Target, bacterial sporulation initiation phosphotransferase F: MRVLIVDDDEQIRALLQEVMEWAGFNVAVAENGRVAMRLQEQRPADLVITDLIMPEQEGLETITSLKRIYKDIKIIAISGGGRIGPEAYLPAALELGADRIFSKPFDVQEIVDAVKALLEMP

Starting nanobody (VHH), with each chain numbered sequentially: EVQLVESGGGLVQPGGSLRLSCAASGFLFGYSYMSWVRQAPGKGLEWVAVIDLYGDKIDYVDSVKGRFTISRDNAKKSLYLQMNSLRAEDTAVYYCARTFWPGREINEGKMVRGQGTLVTVSS

Predicted starting complex, target first:
């Protein structure tokens, strides 16, 4: 099972990559939505974990693009919420097709459990 | 680079107290489960305590419950172990460890730990 992590924060990418690899997943990382779409085209992931607040391409746009092109893709959205907190973006992410949402700081165990549940891992 | 530096160990009499500290750097401390593990002379590693990223979910090995208190300060990127009512069997090198799960198991391939600090409980 392959996971793509999209976050402009190098430390968050490194944390999630380490956690997902220890959980047994193949992992790719992208610093923005544009790189994520390129990587997905080359080697499709089964699940994408994406930050909603990113400089080059907003995470909501990434969700929309992924769901339009990849009908079975699973998406976990993460938000620090910018100026007014995560509640500003979470309903929009769900409406656009995110399967689960988390706010920063997040519990990595809960992220792993959500990935396993969405991918229906026995 | 992940670094964990333990301090506060020493020689103490049975019934005494010590407070261990651990300074963390090179990782997102506020996103990590933190543990204390120990190694008695000639023995393997033993899990002692774990604390979640929020400081809300805490667990201890049965032999230290009621005597040891794990705590953390995320602003200072520090982990602590207050050890009271010390016993000879608590003699060990104590290690601060970063883990990803609130488990009681030792998994050396999935944990990062420091160099340790020696606690000796002796008359």
């Amino acid at each position: 099972m392959r996971v793509l992590i999209v976050d402009d924060d190098e430390q968050i990418r490194a944390l999630l990559q380490e956690v997902m690899e220890w959980a047994g997943f193949n992992v790719a990382v992208a610093e923005n939505g544009r790189v994520a779409m390129r990587l997905q085209e080359q080697r499709p992931a089964d699940l994408v974990i994406t930050d909603l607040i990113m400089p080059e391409q907003e995470g909501l746009e990434t969700i929309t693009s992924l769901k339009r092109i990849y009908k079975d893709i699973k998406i976990i959205a993460i938000s620090g919420g910018g100026r007014i907190g995560p509640e500003a973006y979470l309903p929009a992410a769900l409406e656009l097709g995110a399967d689960r949402i988390f706010s920063k700081p997040f519990d990595v165990q809960e992220i792993v459990d959500a990935v396993k549940a969405l991918l229906e891992m026995p | 680079e992940v670094q964990l530096v333990e301090s506060g160990g020493g020689l103490v009499q049975p019934g005494g107290s010590l407070r261990l500290s651990c300074a963390a750097s090179g990782f997102l401390f506020g996103y990590s489960y933190m543990s204390w593990v120990r190694q008695a002379p000639g023995k393997g590693l033993e899990w002692v305590a774990v604390i979640d990223l929020y400081g809300d979910k805490i667990d201890y090995v049965d032999s230290v419950k009621g005597r040891f208190t794990i705590s953390r300060d995320n602003a200072k990127k520090s982990l602590y172990l207050q050890m009271n009512s010390l016993r000879a069997e608590d003699t060990a090198v104590y290690y601060c460890a970063r883990t990803f799960w609130p488990g009681r198991e030792i998994n050396e391939g999935k944990m990062v730990r420091g160099q340790g600090t020696l606690v000796t409980v002796s008359s």

All structures and binding effects below are computed rather than measured.

## Mutant 1

R98->N appears highly detrimental to predicted binding. In the starting design, R98 in the binder's CDR3 forms a salt bridge with target E18. Asparagine is shorter and uncharged, so losing this pairing is a plausible cause, although the mutant cannot be placed reliably on the target. The starting design is kept.

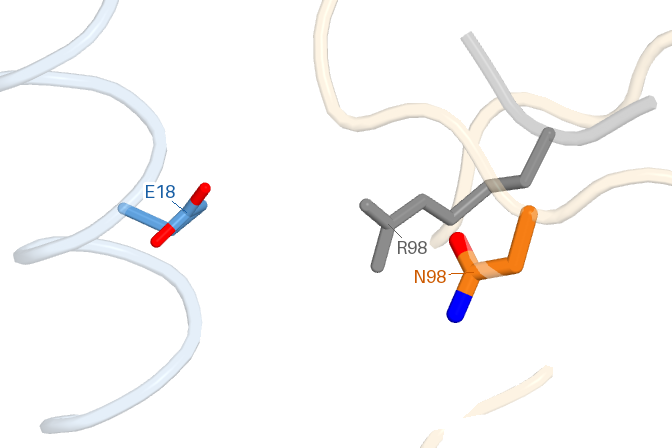
R98->N beside target E18, with the old side chain in gray, the new one in orange and the target in blue. Only one of the repeated predictions is pictured each time, with dashes for its possible hydrogen bonds; only those that persist from model to model count as bonds in the text.

## Mutant 2

Y31->K is flagged as sharply down in predicted affinity. Binder Y31, in CDR1, rests against target I12, L15, P105 and F106, a nonpolar patch where helix and loop meet. Lysine replaces the ring with a flexible, charged chain that probably suits this surface poorly. No dependable complex emerges, and Y31 stays.

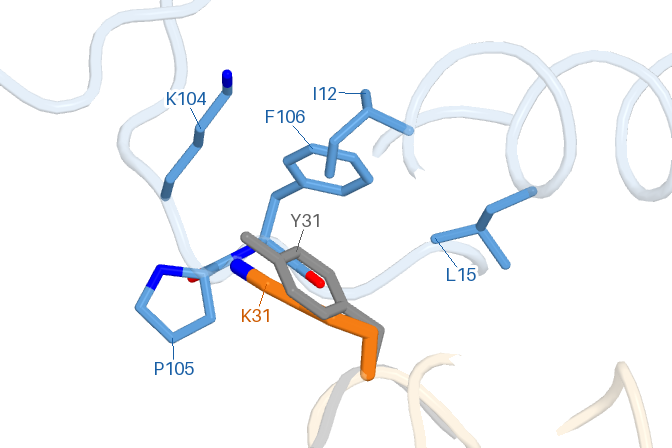
Y31->K laid onto the earlier pose, with target I12, L15 and K104 to F106.

## Mutant 3

In modelled binding, Y31->N/W101->L/K110->F makes the binder far inferior to the starting design. Besides removing the CDR1 ring, it alters CDR3, where W101 lies against target W22, Q109 and V112, and K110 contacts target W22 and hydrogen-bonds to its backbone. The new arrangement is uncertain, so no single change can be blamed, and the set is dropped.

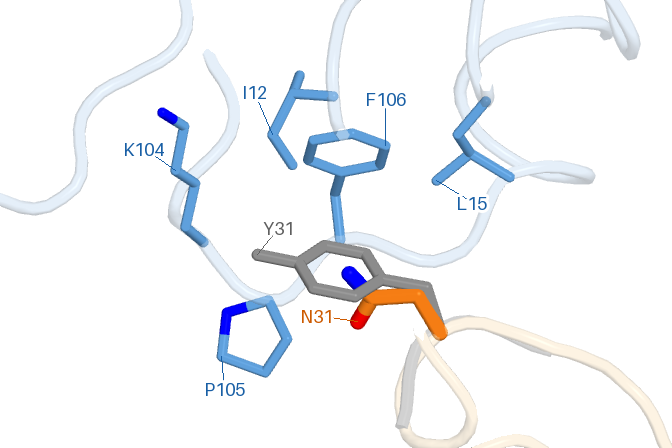
Y31->N overlaid on the earlier pose, with target I12, L15 and K104 to F106.

## Mutant 4

With S32->I/L53->H/K110->F, affinity is predicted to increase. In CDR1, S32 has no steady partner, whereas I32 reaches target L15, plausibly extending the nonpolar interface. In CDR2, H53 sits against target D107 as leucine does. F110 trades the lysine's contacts with target W22 for packing against target E18, which binder F100 releases. The contributions cannot be separated, and all three changes enter the best design so far.

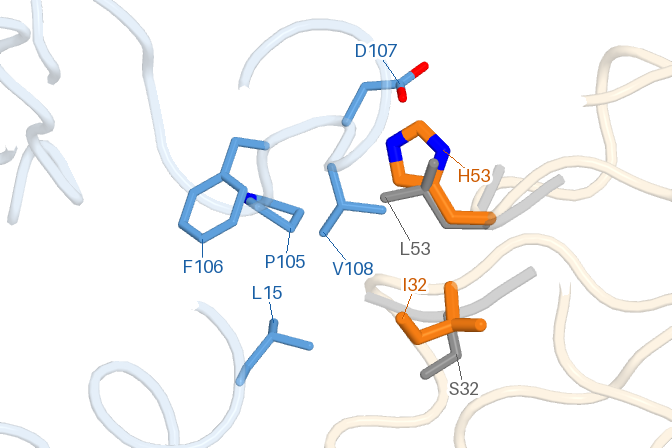
L53->H and S32->I, with target L15 and P105 to V108.

## Mutant 5

Y31->N/W101->L appears very damaging to predicted binding, and is discarded. In the best design so far, binder W101 only grazes target Q109, while Y31 still covers the nonpolar patch. This makes the small, polar asparagine the likelier cause, but neither change is isolated and the mutant's position is unresolved.

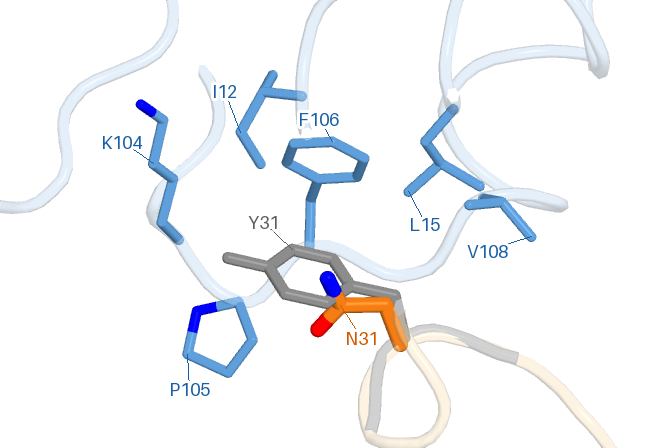
Y31->N laid onto the earlier pose, with target I12, L15, K104 to F106 and V108.

## Mutant 6

Y31->E/Y33->W registers a steep drop in computed affinity. Glutamate brings a charge to the target's nonpolar patch. Binder Y33, also in CDR1, hydrogen-bonds to target D107 and lies against D107 and Q109; tryptophan is bulkier and lacks its hydroxyl. Without a trustworthy structure, either change could be responsible, and neither is kept.

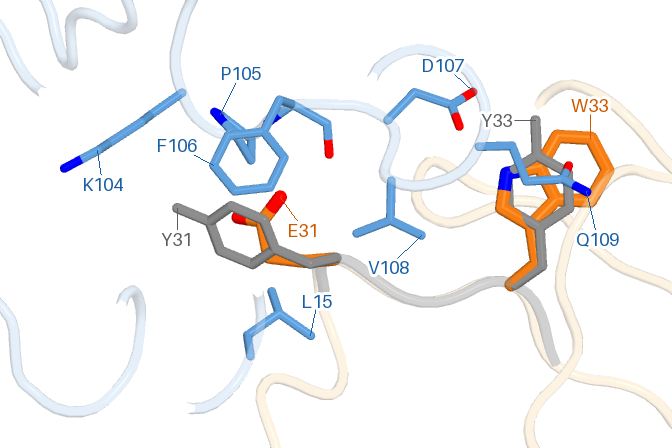
Y31->E/Y33->W overlaid on the earlier pose, with target L15 and K104 to Q109.

## Mutant 7

For predicted binding, Y31->D/G109->S leaves the binder far behind the best design so far. Aspartate is short and costly to strip of water, probably a poor match for target I12 and L15. Binder G109, in CDR3, only brushes target W22, though serine could restrict the loop's shape. The new contacts cannot be established, and both changes are dropped.

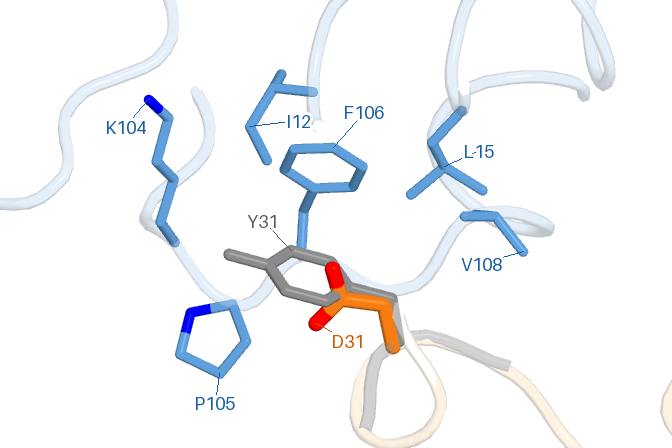
Y31->D laid onto the earlier pose, with target I12, L15, K104 to F106 and V108.

## Mutant 8

With Y31->G/F100->R, affinity is expected to fall steeply. Glycine leaves no side chain to cover the nonpolar patch. Binder F100, in CDR3, nestles against another hydrophobic group, target V19, W22 and V108, where arginine would introduce a charge. Losing both rings may explain why no convincing complex is found. Both aromatic residues stay.

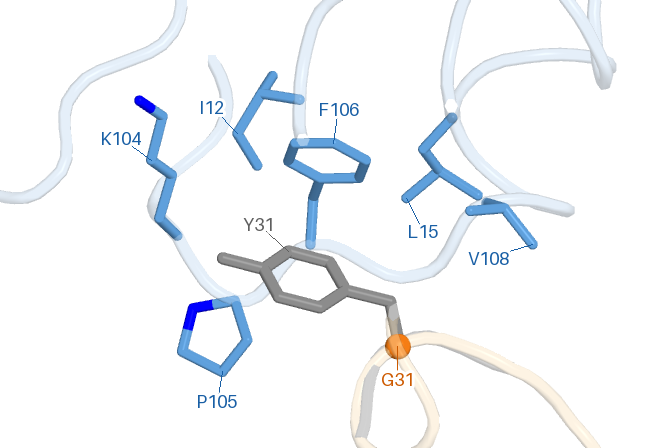
Y31->G overlaid on the earlier pose, with target I12, L15, K104 to F106 and V108.

## Mutant 9

Y31->F appears strongly detrimental to modelled binding. Phenylalanine retains the ring that meets target I12, L15, P105 and F106, yet the binder no longer has a reliable placement. The hydroxyl therefore seems to matter, although the tyrosine's contacts include no hydrogen bond and do not explain why. Y31 is retained.

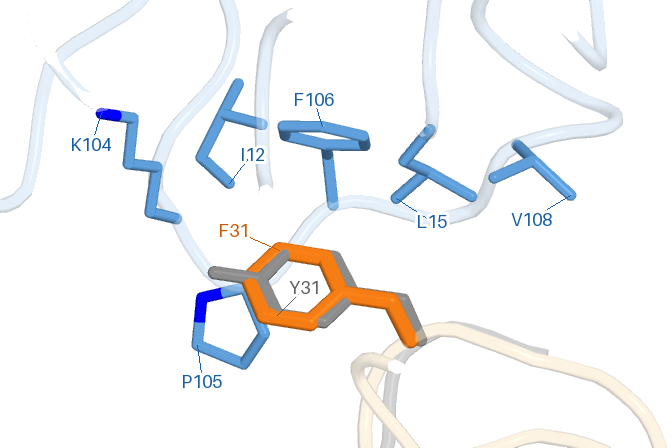
Y31->F, with target I12, L15, K104 to F106 and V108.

## Mutant 10

R98->Y/F100->M is flagged as far lower in predicted affinity. Tyrosine cannot reproduce the salt bridge to target E18, and methionine, though hydrophobic, offers no flat ring to target V19, W22 and V108. Either loss could matter, and the mutant's geometry is too uncertain to distinguish them. The pair is rejected.

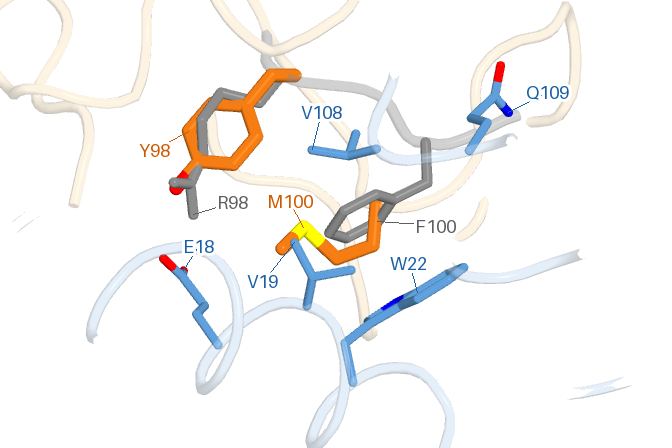
R98->Y/F100->M laid onto the earlier pose, with target E18, V19, W22, V108 and Q109.

## Mutant 11

In computed binding, H53->L/W101->D makes the binder much poorer than the best design so far, and is set aside. Leucine at binder position 53 already contacts target D107 in the starting design, so suspicion falls more on aspartate, which would put a negative charge near target Q109 and the hydrophobic W22. With no credible structure, this remains an inference.

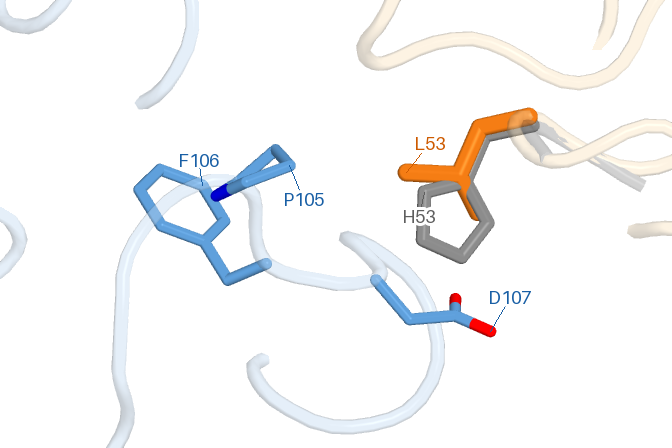
H53->L, with target P105, F106 and D107.

## Mutant 12

With W101->I/P102->F, affinity is expected to rise. Where binder W101 only skims target Q109, the smaller I101 packs against target W22. P102 has no lasting contact, whereas F102 hydrogen-bonds through its backbone to target Q109; replacing proline frees an amide and may let CDR3 settle differently. Binder F100 also regains target E18. Both changes are carried forward, with the credit unassigned.

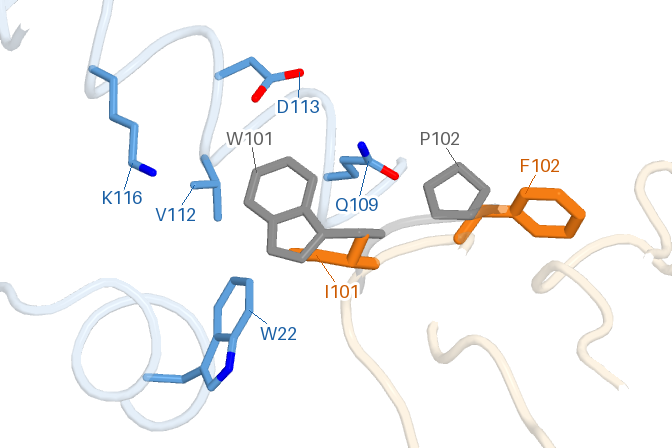
W101->I/P102->F, with target W22, Q109, V112, D113 and K116.

## Mutant 13

R98->Y appears detrimental to predicted binding. The tyrosine lies against target E18 and hydrogen-bonds to it, but the salt bridge is gone. Since asparagine also fares poorly here, a neutral polar group seems an inadequate substitute for the positive charge. R98 stays.

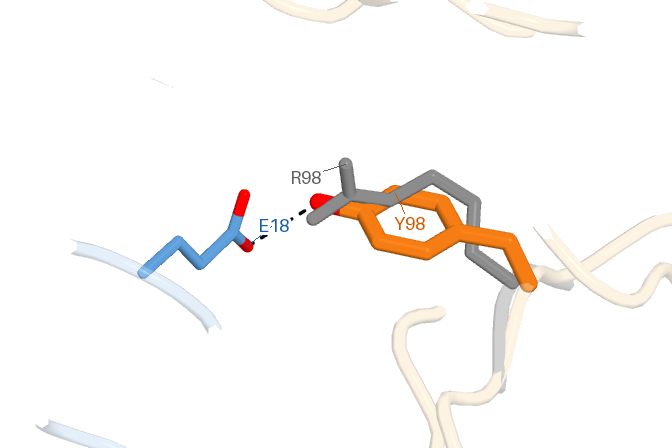
R98->Y beside target E18.

## Mutant 14

F100->T/I101->V/F110->K registers a large fall in modelled affinity. Binder T100 keeps target V19 but loses E18, W22 and V108. V101 still meets target W22, while K110 merely grazes it, replacing F110's packing against E18 and W22. Elsewhere, binder F102 loses its hydrogen bond, and binder D52 approaches the like-charged target D107. These costs probably outweigh a new contact between binder Y33 and target V108. The set is discarded.

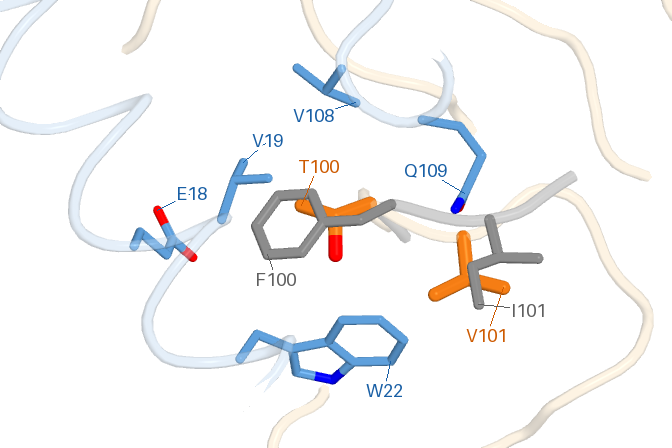
F100->T and I101->V, with target E18, V19, W22, V108 and Q109.

## Mutant 15

In predicted binding, Y31->N makes the binder far inferior to the best design so far. Tested alone, asparagine is enough to leave the complex ill defined, presumably because it cannot span target I12, L15, P105 and F106. It could thus account for mutants 3 and 5, without clearing their other changes. The tyrosine remains.

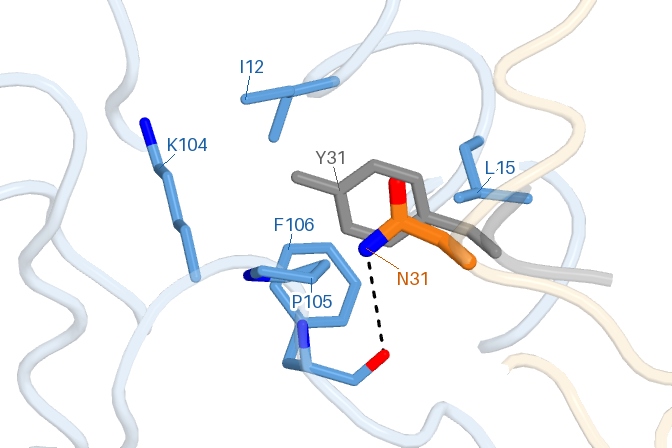
Y31->N overlaid on the earlier pose, with target I12, L15 and K104 to F106.

## Mutant 16

With F102->L, affinity is predicted to stay about the same. The backbone hydrogen bond to target Q109 gives way to a faint touch, while binder Y33 gains contact with target V108. Neither that bond nor the ring seems essential, though the new contact may compensate. F102 is kept.

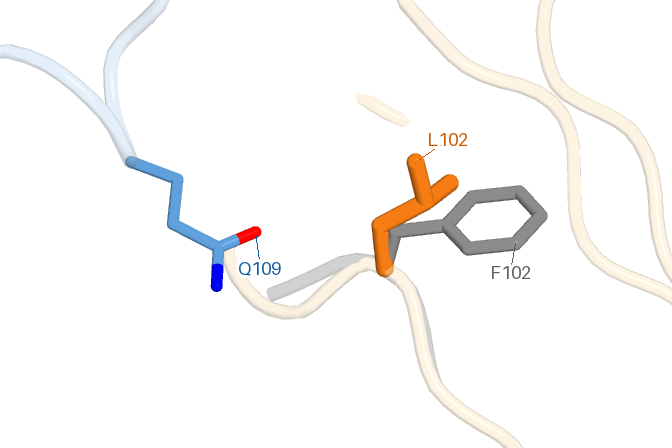
F102->L beside target Q109.

## Mutant 17

Y54->L appears beneficial to predicted binding. Binder Y54, in CDR2, leans on target P105, whereas leucine scarcely reaches it. The contacts do not explain the gain, although a smaller side chain might give neighbouring residues room to settle. L54 is carried forward.

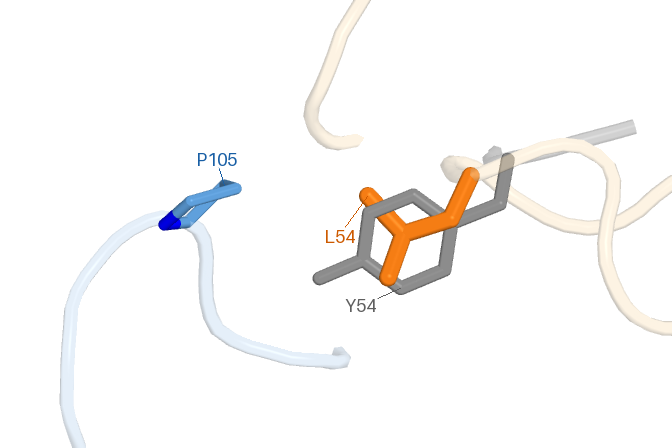
Y54->L beside target P105.

## Mutant 18

Y33->K/G103->T is flagged as up in predicted affinity. Binder K33 replaces the tyrosine's hydrogen bond and packing at target D107 with a salt bridge, and still contacts target Q109. Binder H53 gains packing against target P105 and a hydrogen bond to its backbone, and I101 reaches target Q109. Position 103, in CDR3, has no steady contact before or after. The charge pair is the likeliest explanation, but an effect of threonine on the loop cannot be excluded. Both changes are kept.

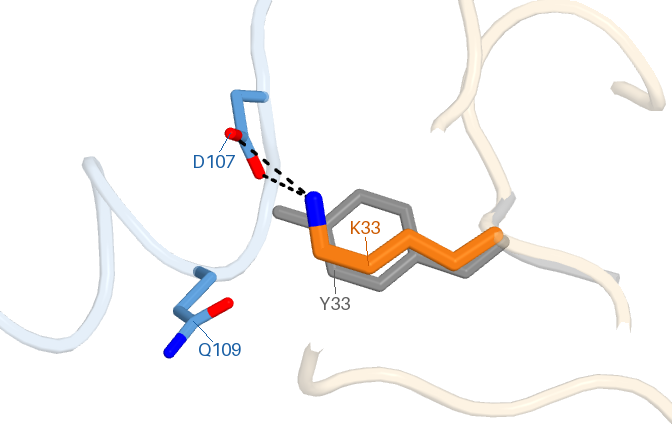
Y33->K, with target D107 and Q109.

## What the target favors

Mutant 18 is the best design overall: EVQLVESGGGLVQPGGSLRLSCAASGFLFGYIKMSWVRQAPGKGLEWVAVIDHLGDKIDYVDSVKGRFTISRDNAKKSLYLQMNSLRAEDTAVYYCARTFIFTREINEGFMVRGQGTLVTVSS

It carries S32->I/Y33->K/L53->H/Y54->L/W101->I/P102->F/G103->T/K110->F, has a confidently modelled interface and is predicted to bind far better than the starting design.

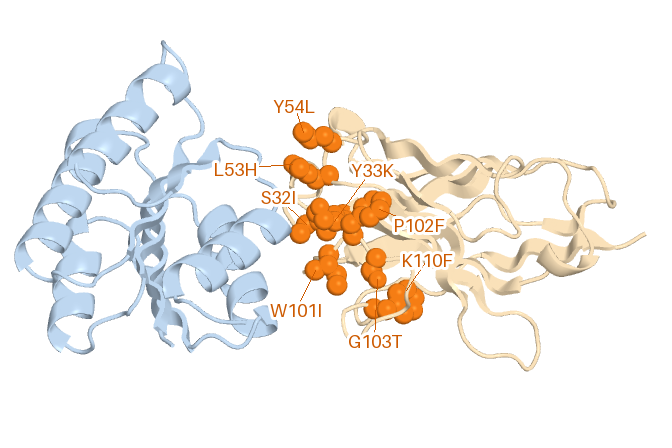
The final complex, with the target in pale blue, the binder in pale orange and side chains that differ from the start as orange spheres.

The predictions favor covering two hydrophobic patches and pairing the acidic residues beside them. Binder Y31 spans target I12, L15 and K104 to F106, supported on the helix by nonpolar L28 and I32. At the other patch, binder F100 covers target V19, W22 and V108, with I101 also against W22. An aromatic ring seems preferred at position 100, although it is only ever replaced alongside other changes. Positive side chains suit binder position 98, opposite target E18, and probably position 33, opposite target D107, while histidine at 53 offers a hydrogen bond to the target loop.

Binder positions 54 and 102 are more permissive, and both accept leucine. The predictions argue against neutralizing R98, against small polar or charged residues at position 100, and above all against replacing Y31, even with phenylalanine.